Researcher: The target is the putative lipid-transfer protein DIR1 from Arabidopsis thaliana: AIDLCGMSQDELNECKPAVSKENPTSPSQPCCTALQHADFACLCGYKNSPWLGSFGVDPELASALPKQCGLANAPTC

The starting antibody Fv, numbered sequentially along each chain, is: VH: QVQLQESGPGLVKPSQTLSLTCSFSGFSASNSGFVVGWIRQPSGKGLEWLAHIDGADDKYYNPSLKSRLTISKDTSKNQVSLKITSVTAADTAVYFCAHLELEHLAFAYWGQGTLVTVSS VL: DIQMTQSTSSLSASVGDRVTITCRASQSVEKYLNWYQQKPGKAVKLLIYYASKLASGVPSRFSGSGSGTDYTLTISSLQQEDFATYFCQQDRTLPLTFGQGTKLEIK

Computed backbone of the complex, before any changes:
Amino acid sequence: AIDLCGMSQDELNECKPAVSKENPTSPSQPCCTALQHADFACLCGYKNSPWLGSFGVDPELASALPKQCGLANAPTC
Amino acid sequence: QVQLQESGPGLVKPSQTLSLTCSFSGFSASNSGFVVGWIRQPSGKGLEWLAHIDGADDKYYNPSLKSRLTISKDTSKNQVSLKITSVTAADTAVYFCAHLELEHLAFAYWGQGTLVTVSS
Amino acid sequence: DIQMTQSTSSLSASVGDRVTITCRASQSVEKYLNWYQQKPGKAVKLLIYYASKLASGVPSRFSGSGSGTDYTLTISSLQQEDFATYFCQQDRTLPLTFGQGTKLEIK
Repeated sequence: AIDLCGMSQDELNECKPAVSKENPTSPSQPCCTALQHADFACLCGYKNSPWLGSFGVDPELASALPKQCGLANAPTC
Repeated sequence: QVQLQESGPGLVKPSQTLSLTCSFSGFSASNSGFVVGWIRQPSGKGLEWLAHIDGADDKYYNPSLKSRLTISKDTSKNQVSLKITSVTAADTAVYFCAHLELEHLAFAYWGQGTLVTVSS
Repeated sequence: DIQMTQSTSSLSASVGDRVTITCRASQSVEKYLNWYQQKPGKAVKLLIYYASKLASGVPSRFSGSGSGTDYTLTISSLQQEDFATYFCQQDRTLPLTFGQGTKLEIK
């Protein structure tokens, strides 16, 4: 398992359906719980990474995810 | 364990199409985190990224060669292929395939390379 | 396109020396900067990713630093096996681009 920006691989995978390019869903409760521990400055640093698309991630959905989870202090990128 | 191996023709005549195959093991082309790319190195020169393909079958090409490049994958065979049309002596190089690893978000695993010479 | 420049093409040093290799990007790459080692007849090896993180299995004598446009790879105590060519590479934006390489020769 790896940690990326304070999130484990399992936690990242839990959030993936909510940020997928195709057929995105609302974020699950485990995803939103994991985001409470995430390093949002670190995650924002990956917003422009060319690898996001290759992992099936929509960068606009990823940027919006903390707000969808109701995290009051989450910055937008 | 992750392994990649390139195969190619060795020698190709000018104006022909160069076909390369990357065979790999230790990861699956169907995984959502799959990325394999092609990088080449002319003799005594630097590395040049050519193309990569991901698990969703999205394809990305170096704009300087885009009109001549085709990348594809065969998920059932764990293979990625690259074709370069209308080759010239400038396409003589060692060709590498490489796998991007999620843990590093970088090309962590490379094949040994295969030399392709374009000569009449 | 982001151009990566390694101003030194060749560098000579002795075993035990501290060696620094530099890389400059034509615009900020925001630490999306990797370092690779290439030896003749061997697969290319990832050394450093995200400017400063050490890849698995890489000796701790290797380190990376930098931000913005200026990045360095440092070998703290050069070993005989470290003679190789070293490339920086940015993955901030497509096309992915590499520096032209710095060949490290052991005196």

Modeller: Every structure and outcome here is a computed view of the interface, not a laboratory measurement.

Researcher: Is predicted binding lower or higher after heavy-chain F34V?

Modeller: Neither; it is equally poor. With either phenylalanine or the smaller valine at this CDR-H1 position, the antibody cannot be placed reliably on the target, so there are no contacts to compare. The starting design remains the template, the best design so far.

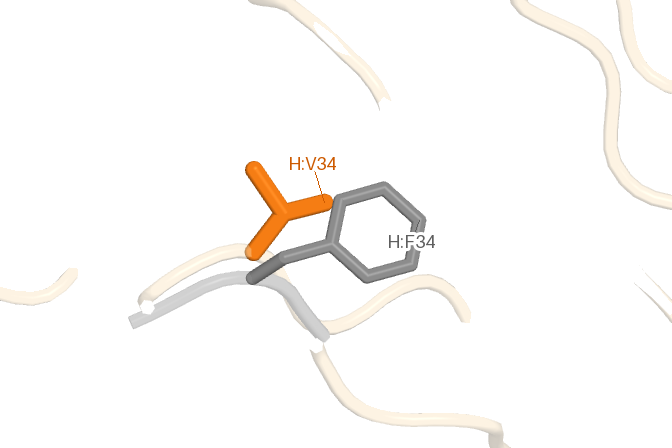
Heavy-chain F34V, with the old binder overlaid on the new pose, the old side chain gray and the new orange; target residues, blue in close-ups, are too distant to appear. These views use one predicted model apiece and draw its polar contacts as dashes; the description keeps to bonds found in a majority of the models.

Researcher: Would light-chain Y32M make a stronger or weaker binder?

Modeller: Stronger, in the prediction, and it becomes the template. The antibody now has a defined pose, with this CDR-L1 methionine against target Gly45, Tyr46 and Ser49. A flexible, nonpolar side chain may fit that surface more easily than tyrosine's rigid, hydroxyl-tipped ring.

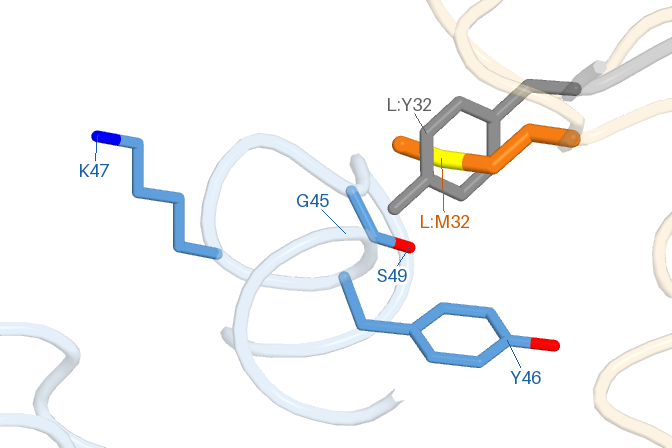
Light-chain Y32M beside target Gly45, Tyr46, Lys47 and Ser49.

Researcher: With heavy-chain G33F+L102V and light-chain M32F, would binding remain the same?

Modeller: No, it is predicted to increase greatly, and all three edits carry forward. Heavy-chain Gly33 only grazes target Ser54 and Phe55, whereas Phe33 lies against Gln9, Leu12, Asn13, Lys16 and Phe55. Its CDR-H1 neighbours gain hydrogen bonds, Asn31 to target Gln9 and Ser32 to target Asn13 and Lys16.

In CDR-H3, Val102 keeps leucine's contact with target Phe55 and adds Gln9 and Leu12. Light-chain Phe32 keeps target Tyr46 and Ser49, trading Gly45 for Asn48. Some contacts go, including heavy-chain Asp54's hydrogen bond to target Ser54. A ring covering helical surface that glycine leaves bare is a plausible source of the gain, but this variant cannot separate the edits.

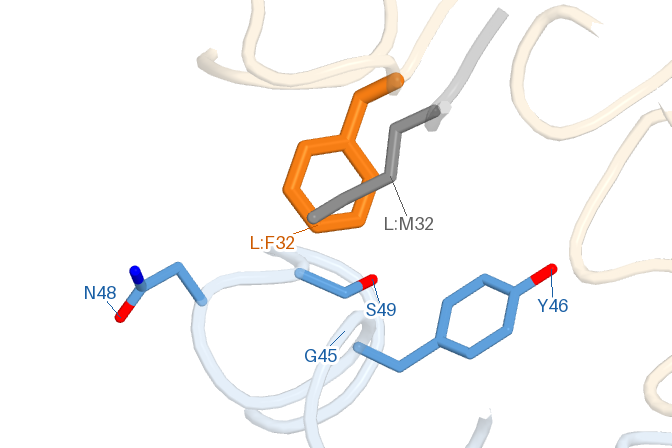
Light-chain M32F beside target Gly45, Tyr46, Asn48 and Ser49.

Researcher: Does heavy-chain F33G+V35I with light-chain F32Y outperform the template?

Modeller: No, it is predicted to underperform by a wide margin, so the template stays. No reliable pose remains. In the template, heavy-chain Phe33 covers the target patch around Leu12, heavy-chain Val35 meets target Trp51, and light-chain Phe32 sits by target Tyr46. Restoring the starting glycine and tyrosine probably undermines both chains' footholds, though the bulkier isoleucine could also contribute.

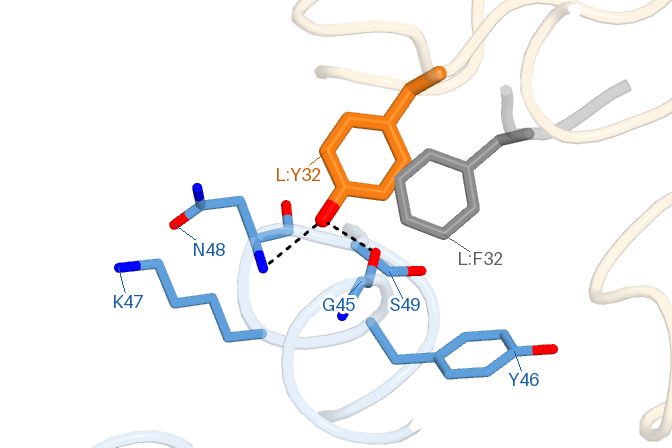
Light-chain F32Y with target residues Gly45 through Ser49.

Researcher: Is binding lower or higher after heavy-chain N31H+V102Y?

Modeller: Much lower, as modelled, and neither edit is kept. Heavy-chain His31 retains asparagine's hydrogen bond to target Gln9 and also rests against it. Heavy-chain Tyr102 keeps valine's contacts with target Gln9 and Leu12 and bonds to the backbone of Ile2 and Gln9, but leaves Phe55. Meanwhile, heavy-chain Phe33 loses target Lys16, and heavy-chain Glu103 loses target Asp3. The tyrosine may be too large to sit here without shifting its neighbours, although histidine's share is unknown. Added hydrogen bonds do not guarantee a better interface.

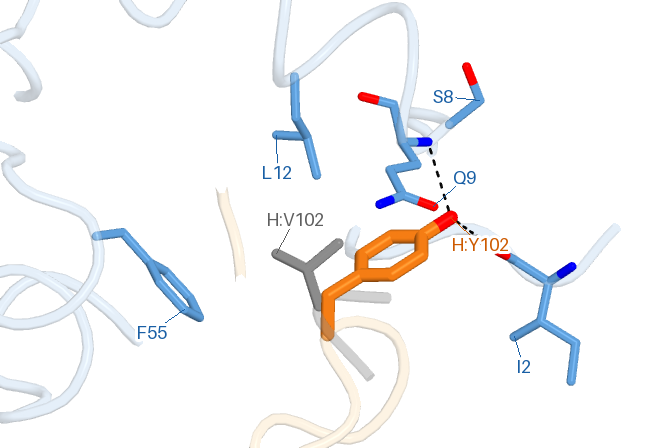
Heavy-chain V102Y among target Ile2, Ser8, Gln9, Leu12 and Phe55.

Researcher: Would you call heavy-chain V102L a stronger or weaker binder?

Modeller: Neither; predicted binding is comparable, so the template keeps valine. Leucine retains target Gln9, Leu12 and Phe55 and extends to Asp3 and Leu4. However, heavy-chain Phe33 loses target Asn13, and heavy-chain Glu103 loses target Ile2 while exchanging hydrogen-bond partners. The gains and losses may cancel.

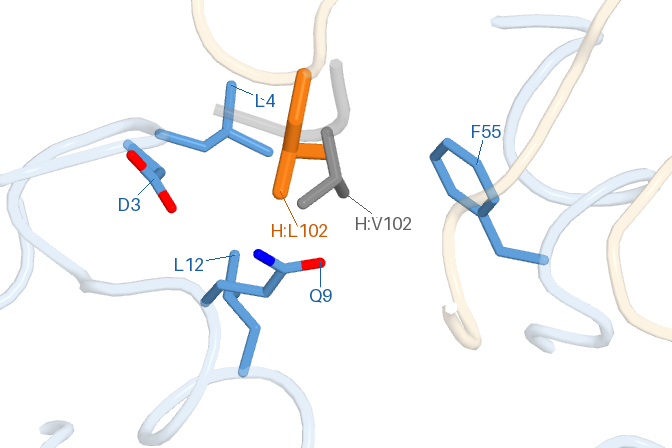
Heavy-chain V102L among target Asp3, Leu4, Gln9, Leu12 and Phe55.

Researcher: If heavy-chain F33L+Y60H+E101D were the only difference from the template, would binding stay the same?

Modeller: No, it is expected to fall sharply, and the edits are dropped. Heavy-chain Leu33 reaches only target Asn13 and Phe55, giving up Gln9, Leu12 and Lys16. The other edits sit at the margins: CDR-H2 Tyr60 skims target Gly53 and Ser54, and histidine skims only Ser54. CDR-H3 Glu101 brushes target Ile2, while the shorter aspartate has no consistent contact. The lost phenylalanine packing is the most visible change, but it is not isolated here.

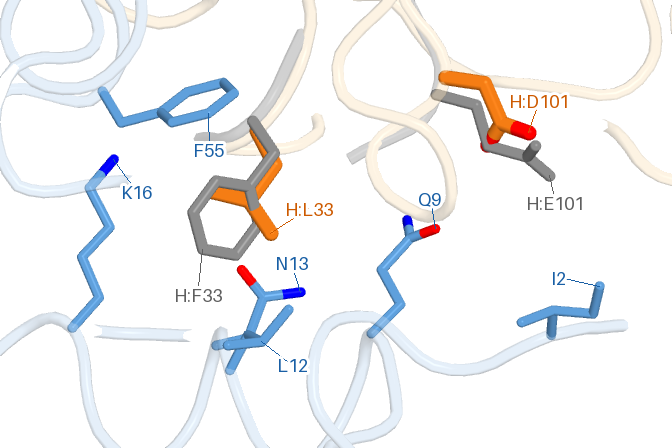
Heavy-chain F33L+E101D with target Ile2, Gln9, Leu12, Asn13, Lys16 and Phe55.

Researcher: Does heavy-chain F33L alone outperform the template?

Modeller: No, its predicted binding is weaker, so phenylalanine stays. Leucine again holds only target Asn13 and Phe55, and heavy-chain Asn31 again loses its hydrogen bond to target Gln9. Hydrophobicity alone seems insufficient; the broad ring apparently spans this helical surface better. The drop is smaller than with Y60H+E101D added, suggesting that one or both carry a cost their faint contacts do not explain.

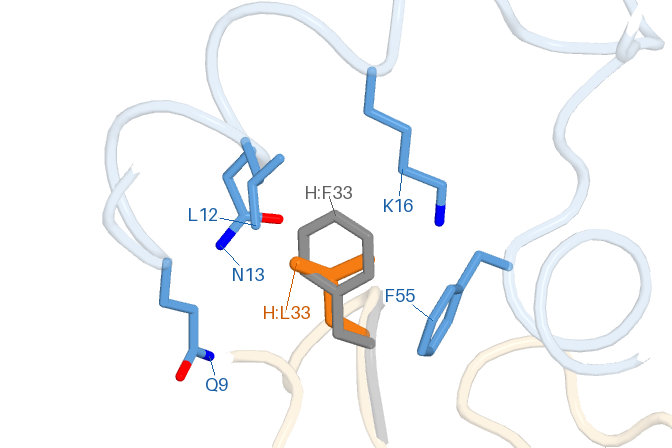
Heavy-chain F33L facing target Gln9, Leu12, Asn13, Lys16 and Phe55.

Researcher: Is binding lower or higher after light-chain F32L+T93S?

Modeller: Higher, by prediction, and this is the new template. Light-chain Leu32 keeps target Tyr46 and Ser49 but releases Asn48, which light-chain Arg92 picks up. Position 93 in CDR-L3 only grazes target Pro50 as either threonine or serine. Heavy-chain His52 gains a hydrogen bond to target Ser54, while heavy-chain Val102 loses target Leu12. The smaller side chains may let the light-chain loops settle more comfortably, though neither edit can be credited alone.

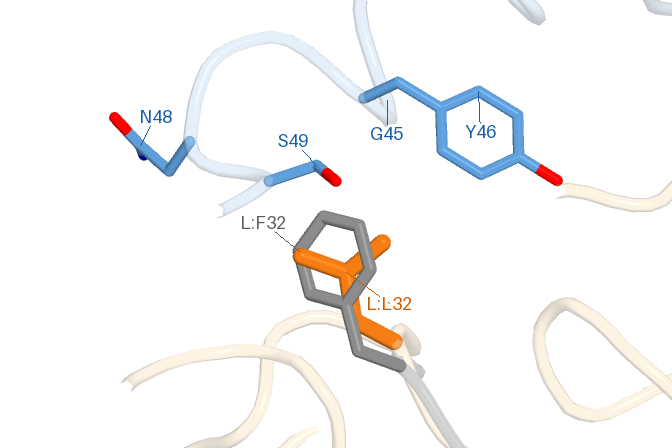
Light-chain F32L beside target Gly45, Tyr46, Asn48 and Ser49.

Researcher: Would heavy-chain E103N with light-chain R92Q give a stronger or weaker binder?

Modeller: Weaker, as computed, so the template stands. Glu103 in CDR-H3 lies against target Ile2 and Asp3 and hydrogen-bonds to Gln9. Asparagine keeps only Ile2, adding a bond to its backbone. Light-chain Arg92 rests on target Asn48, whereas glutamine merely brushes Asn48 and Pro50. Heavy-chain Asn31 and Phe33 also lose target Gln9. Both edits shorten a side chain and remove a charge, and either could be responsible.

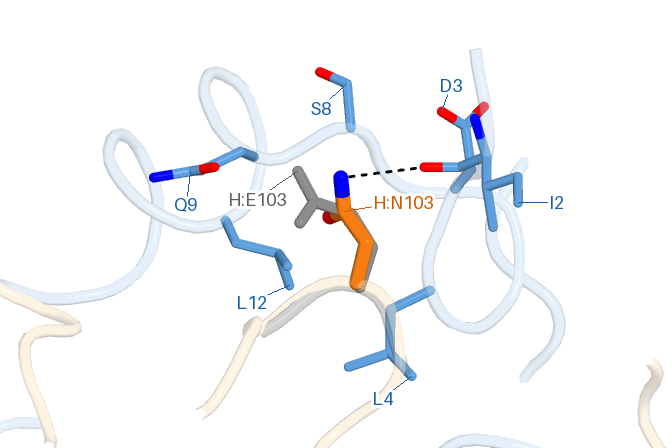
Heavy-chain E103N near target Ile2, Asp3, Leu4, Ser8, Gln9 and Leu12.

Researcher: With light-chain D91T as the only difference, would binding remain the same?

Modeller: Yes, it is predicted to stay about level, and the template keeps aspartate. Asp91 in CDR-L3 touches and hydrogen-bonds to target Trp51, while threonine only skims Ser49, Pro50 and Trp51. The backbone of heavy-chain Leu105 gains a hydrogen bond to that tryptophan, which may compensate.

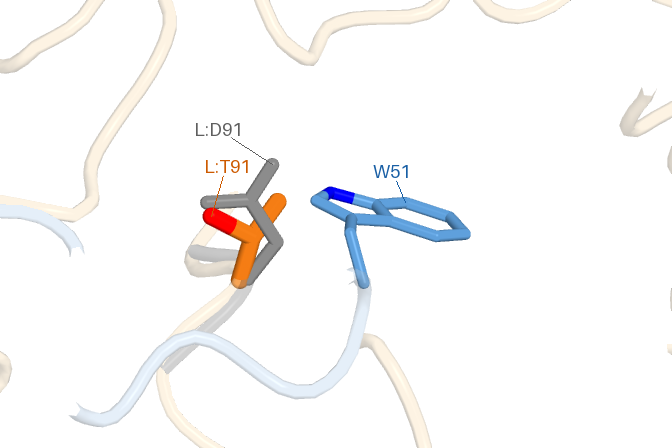
Light-chain D91T next to target Trp51.

Researcher: Does the heavy-chain E103R variant outperform the template?

Modeller: No, modelled binding is on par, and glutamate stays. Arginine keeps target Ile2 and bonds to its backbone, giving up Asp3 and Gln9, so a negative charge seems unnecessary here. Heavy-chain Asn31 and Phe33 lose target Gln9 too. Because these changes mirror those with asparagine, they do not explain that earlier decline, which may stem from light-chain R92Q or from something particular to asparagine.

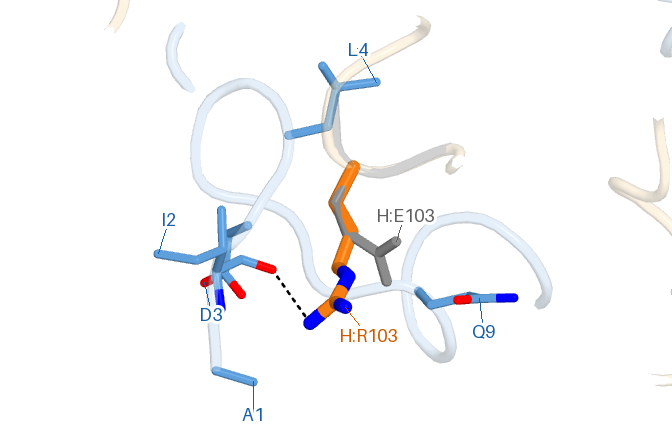
Heavy-chain E103R near target Ala1, Ile2, Asp3, Leu4 and Gln9.

Researcher: Is binding lower or higher after heavy-chain F33G+Y60H with light-chain L32Y?

Modeller: Far lower, in the prediction, and nothing carries forward. The pose becomes unreliable. The edits remove the heavy-chain ring that spans target Leu12 and Phe55, replace the light-chain leucine against target Tyr46 and Ser49, and alter a glancing contact near target Ser54. The pairing of heavy-chain Gly33 with light-chain Tyr32 again accompanies an undefined pose, so it is the likelier cause, although histidine may add to it.

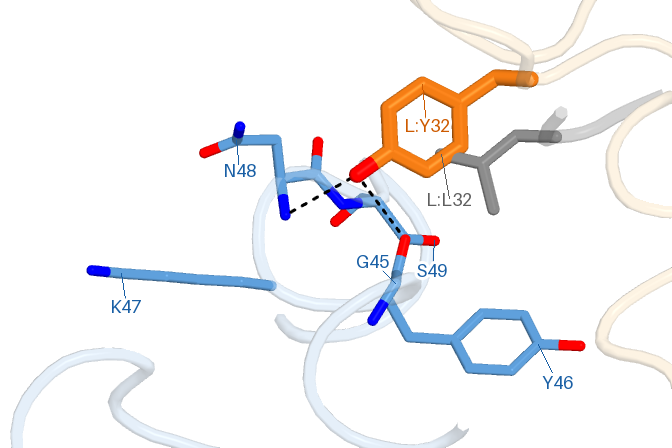
Light-chain L32Y with target residues Gly45 through Ser49.

Researcher: On the current template, would heavy-chain V102L give a stronger or weaker binder?

Modeller: Slightly stronger, as predicted, and it becomes the template. Valine here touches only target Gln9 and Phe55, and leucine adds Asp3, Leu4 and Leu12. Heavy-chain Tyr60 gains a hydrogen bond to the backbone of target Gly53, while heavy-chain Glu103 loses its bond to target Gln9. The same edit is neutral on the earlier template, where valine already reaches target Leu12, so the extra length may help only when there is a gap to fill.

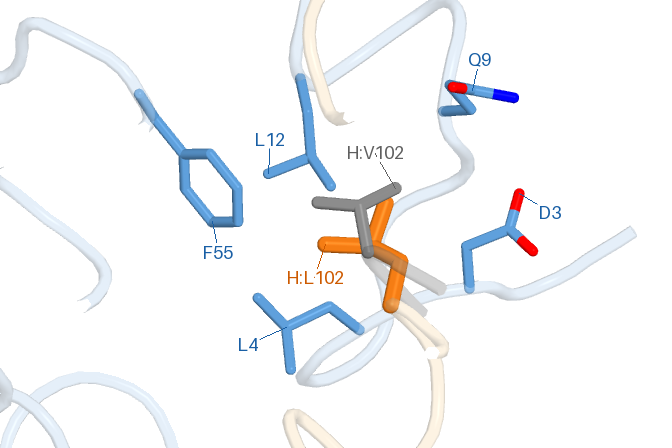
Heavy-chain V102L with target Asp3, Leu4, Gln9, Leu12 and Phe55.

Researcher: Would binding stay the same with heavy-chain H52M+Y60H and light-chain D91M?

Modeller: No, a large decrease is predicted, and the template is unchanged. The variant has no dependable pose. In the template, heavy-chain His52 lies against target Trp51 and bonds to Ser54, heavy-chain Tyr60 engages target Gly53 and Ser54, and light-chain Asp91 bonds to target Trp51. Methionine is a poor hydrogen-bond partner, so this polar network may unravel. Since threonine is tolerated at light-chain position 91, losing aspartate alone is an unlikely explanation.

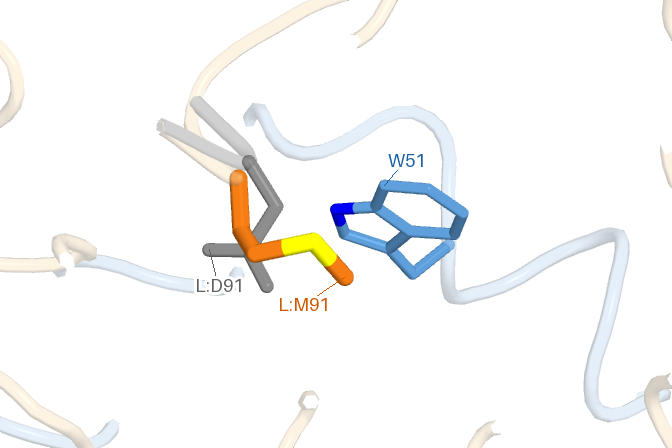
Light-chain D91M by target Trp51, with the old binder overlaid on the new pose.

Researcher: Which design ranks best overall?

Modeller: The one carrying heavy-chain G33F and light-chain Y32L+T93S, with heavy-chain position 102 back at its starting leucine. Its interface is confidently modelled, and its predicted binding is far better than the start's.

Its sequence is: VH: QVQLQESGPGLVKPSQTLSLTCSFSGFSASNSFFVVGWIRQPSGKGLEWLAHIDGADDKYYNPSLKSRLTISKDTSKNQVSLKITSVTAADTAVYFCAHLELEHLAFAYWGQGTLVTVSS VL: DIQMTQSTSSLSASVGDRVTITCRASQSVEKLLNWYQQKPGKAVKLLIYYASKLASGVPSRFSGSGSGTDYTLTISSLQQEDFATYFCQQDRSLPLTFGQGTKLEIK

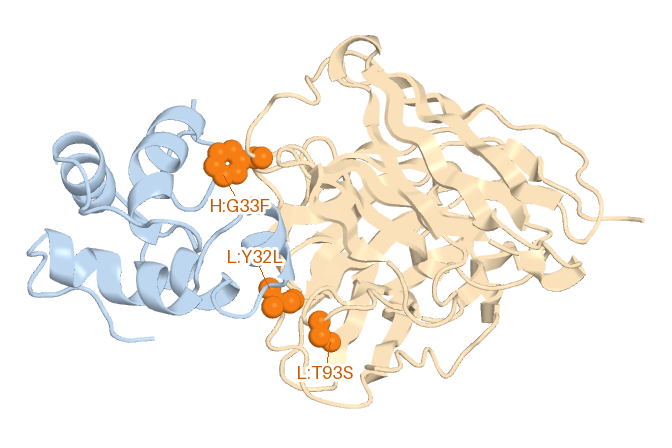
The final complex, with the target pale blue, the binder pale orange and side chains that differ from the start as orange spheres.

Researcher: What does this target want from a binder?

Modeller: The predictions favor a broad aromatic ring at heavy-chain position 33, across target Gln9, Leu12, Asn13, Lys16 and Phe55. They favor a nonpolar residue at light-chain position 32 against target Tyr46 and Ser49, with leucine, alongside light-chain Ser93, faring best. Heavy-chain position 102 suits a branched aliphatic side chain, and leucine's edge over valine is slight and depends on context.

Target Trp51 is surrounded by heavy-chain Val35, His52, Leu100, Leu105 and Phe107 and light-chain Asp91 and Leu96. That mostly hydrophobic pocket looks worth preserving, though the case rests largely on contacts. Heavy-chain position 103 tolerates arginine, and light-chain position 91 tolerates threonine.

The predictions disfavor leucine at heavy-chain position 33 and tyrosine at light-chain position 32, and give no reliable pose when that tyrosine accompanies heavy-chain Gly33. Heavy-chain Tyr102, His60 and Met52 and light-chain Met91 and Gln92 also merit caution, although each appears only alongside other edits.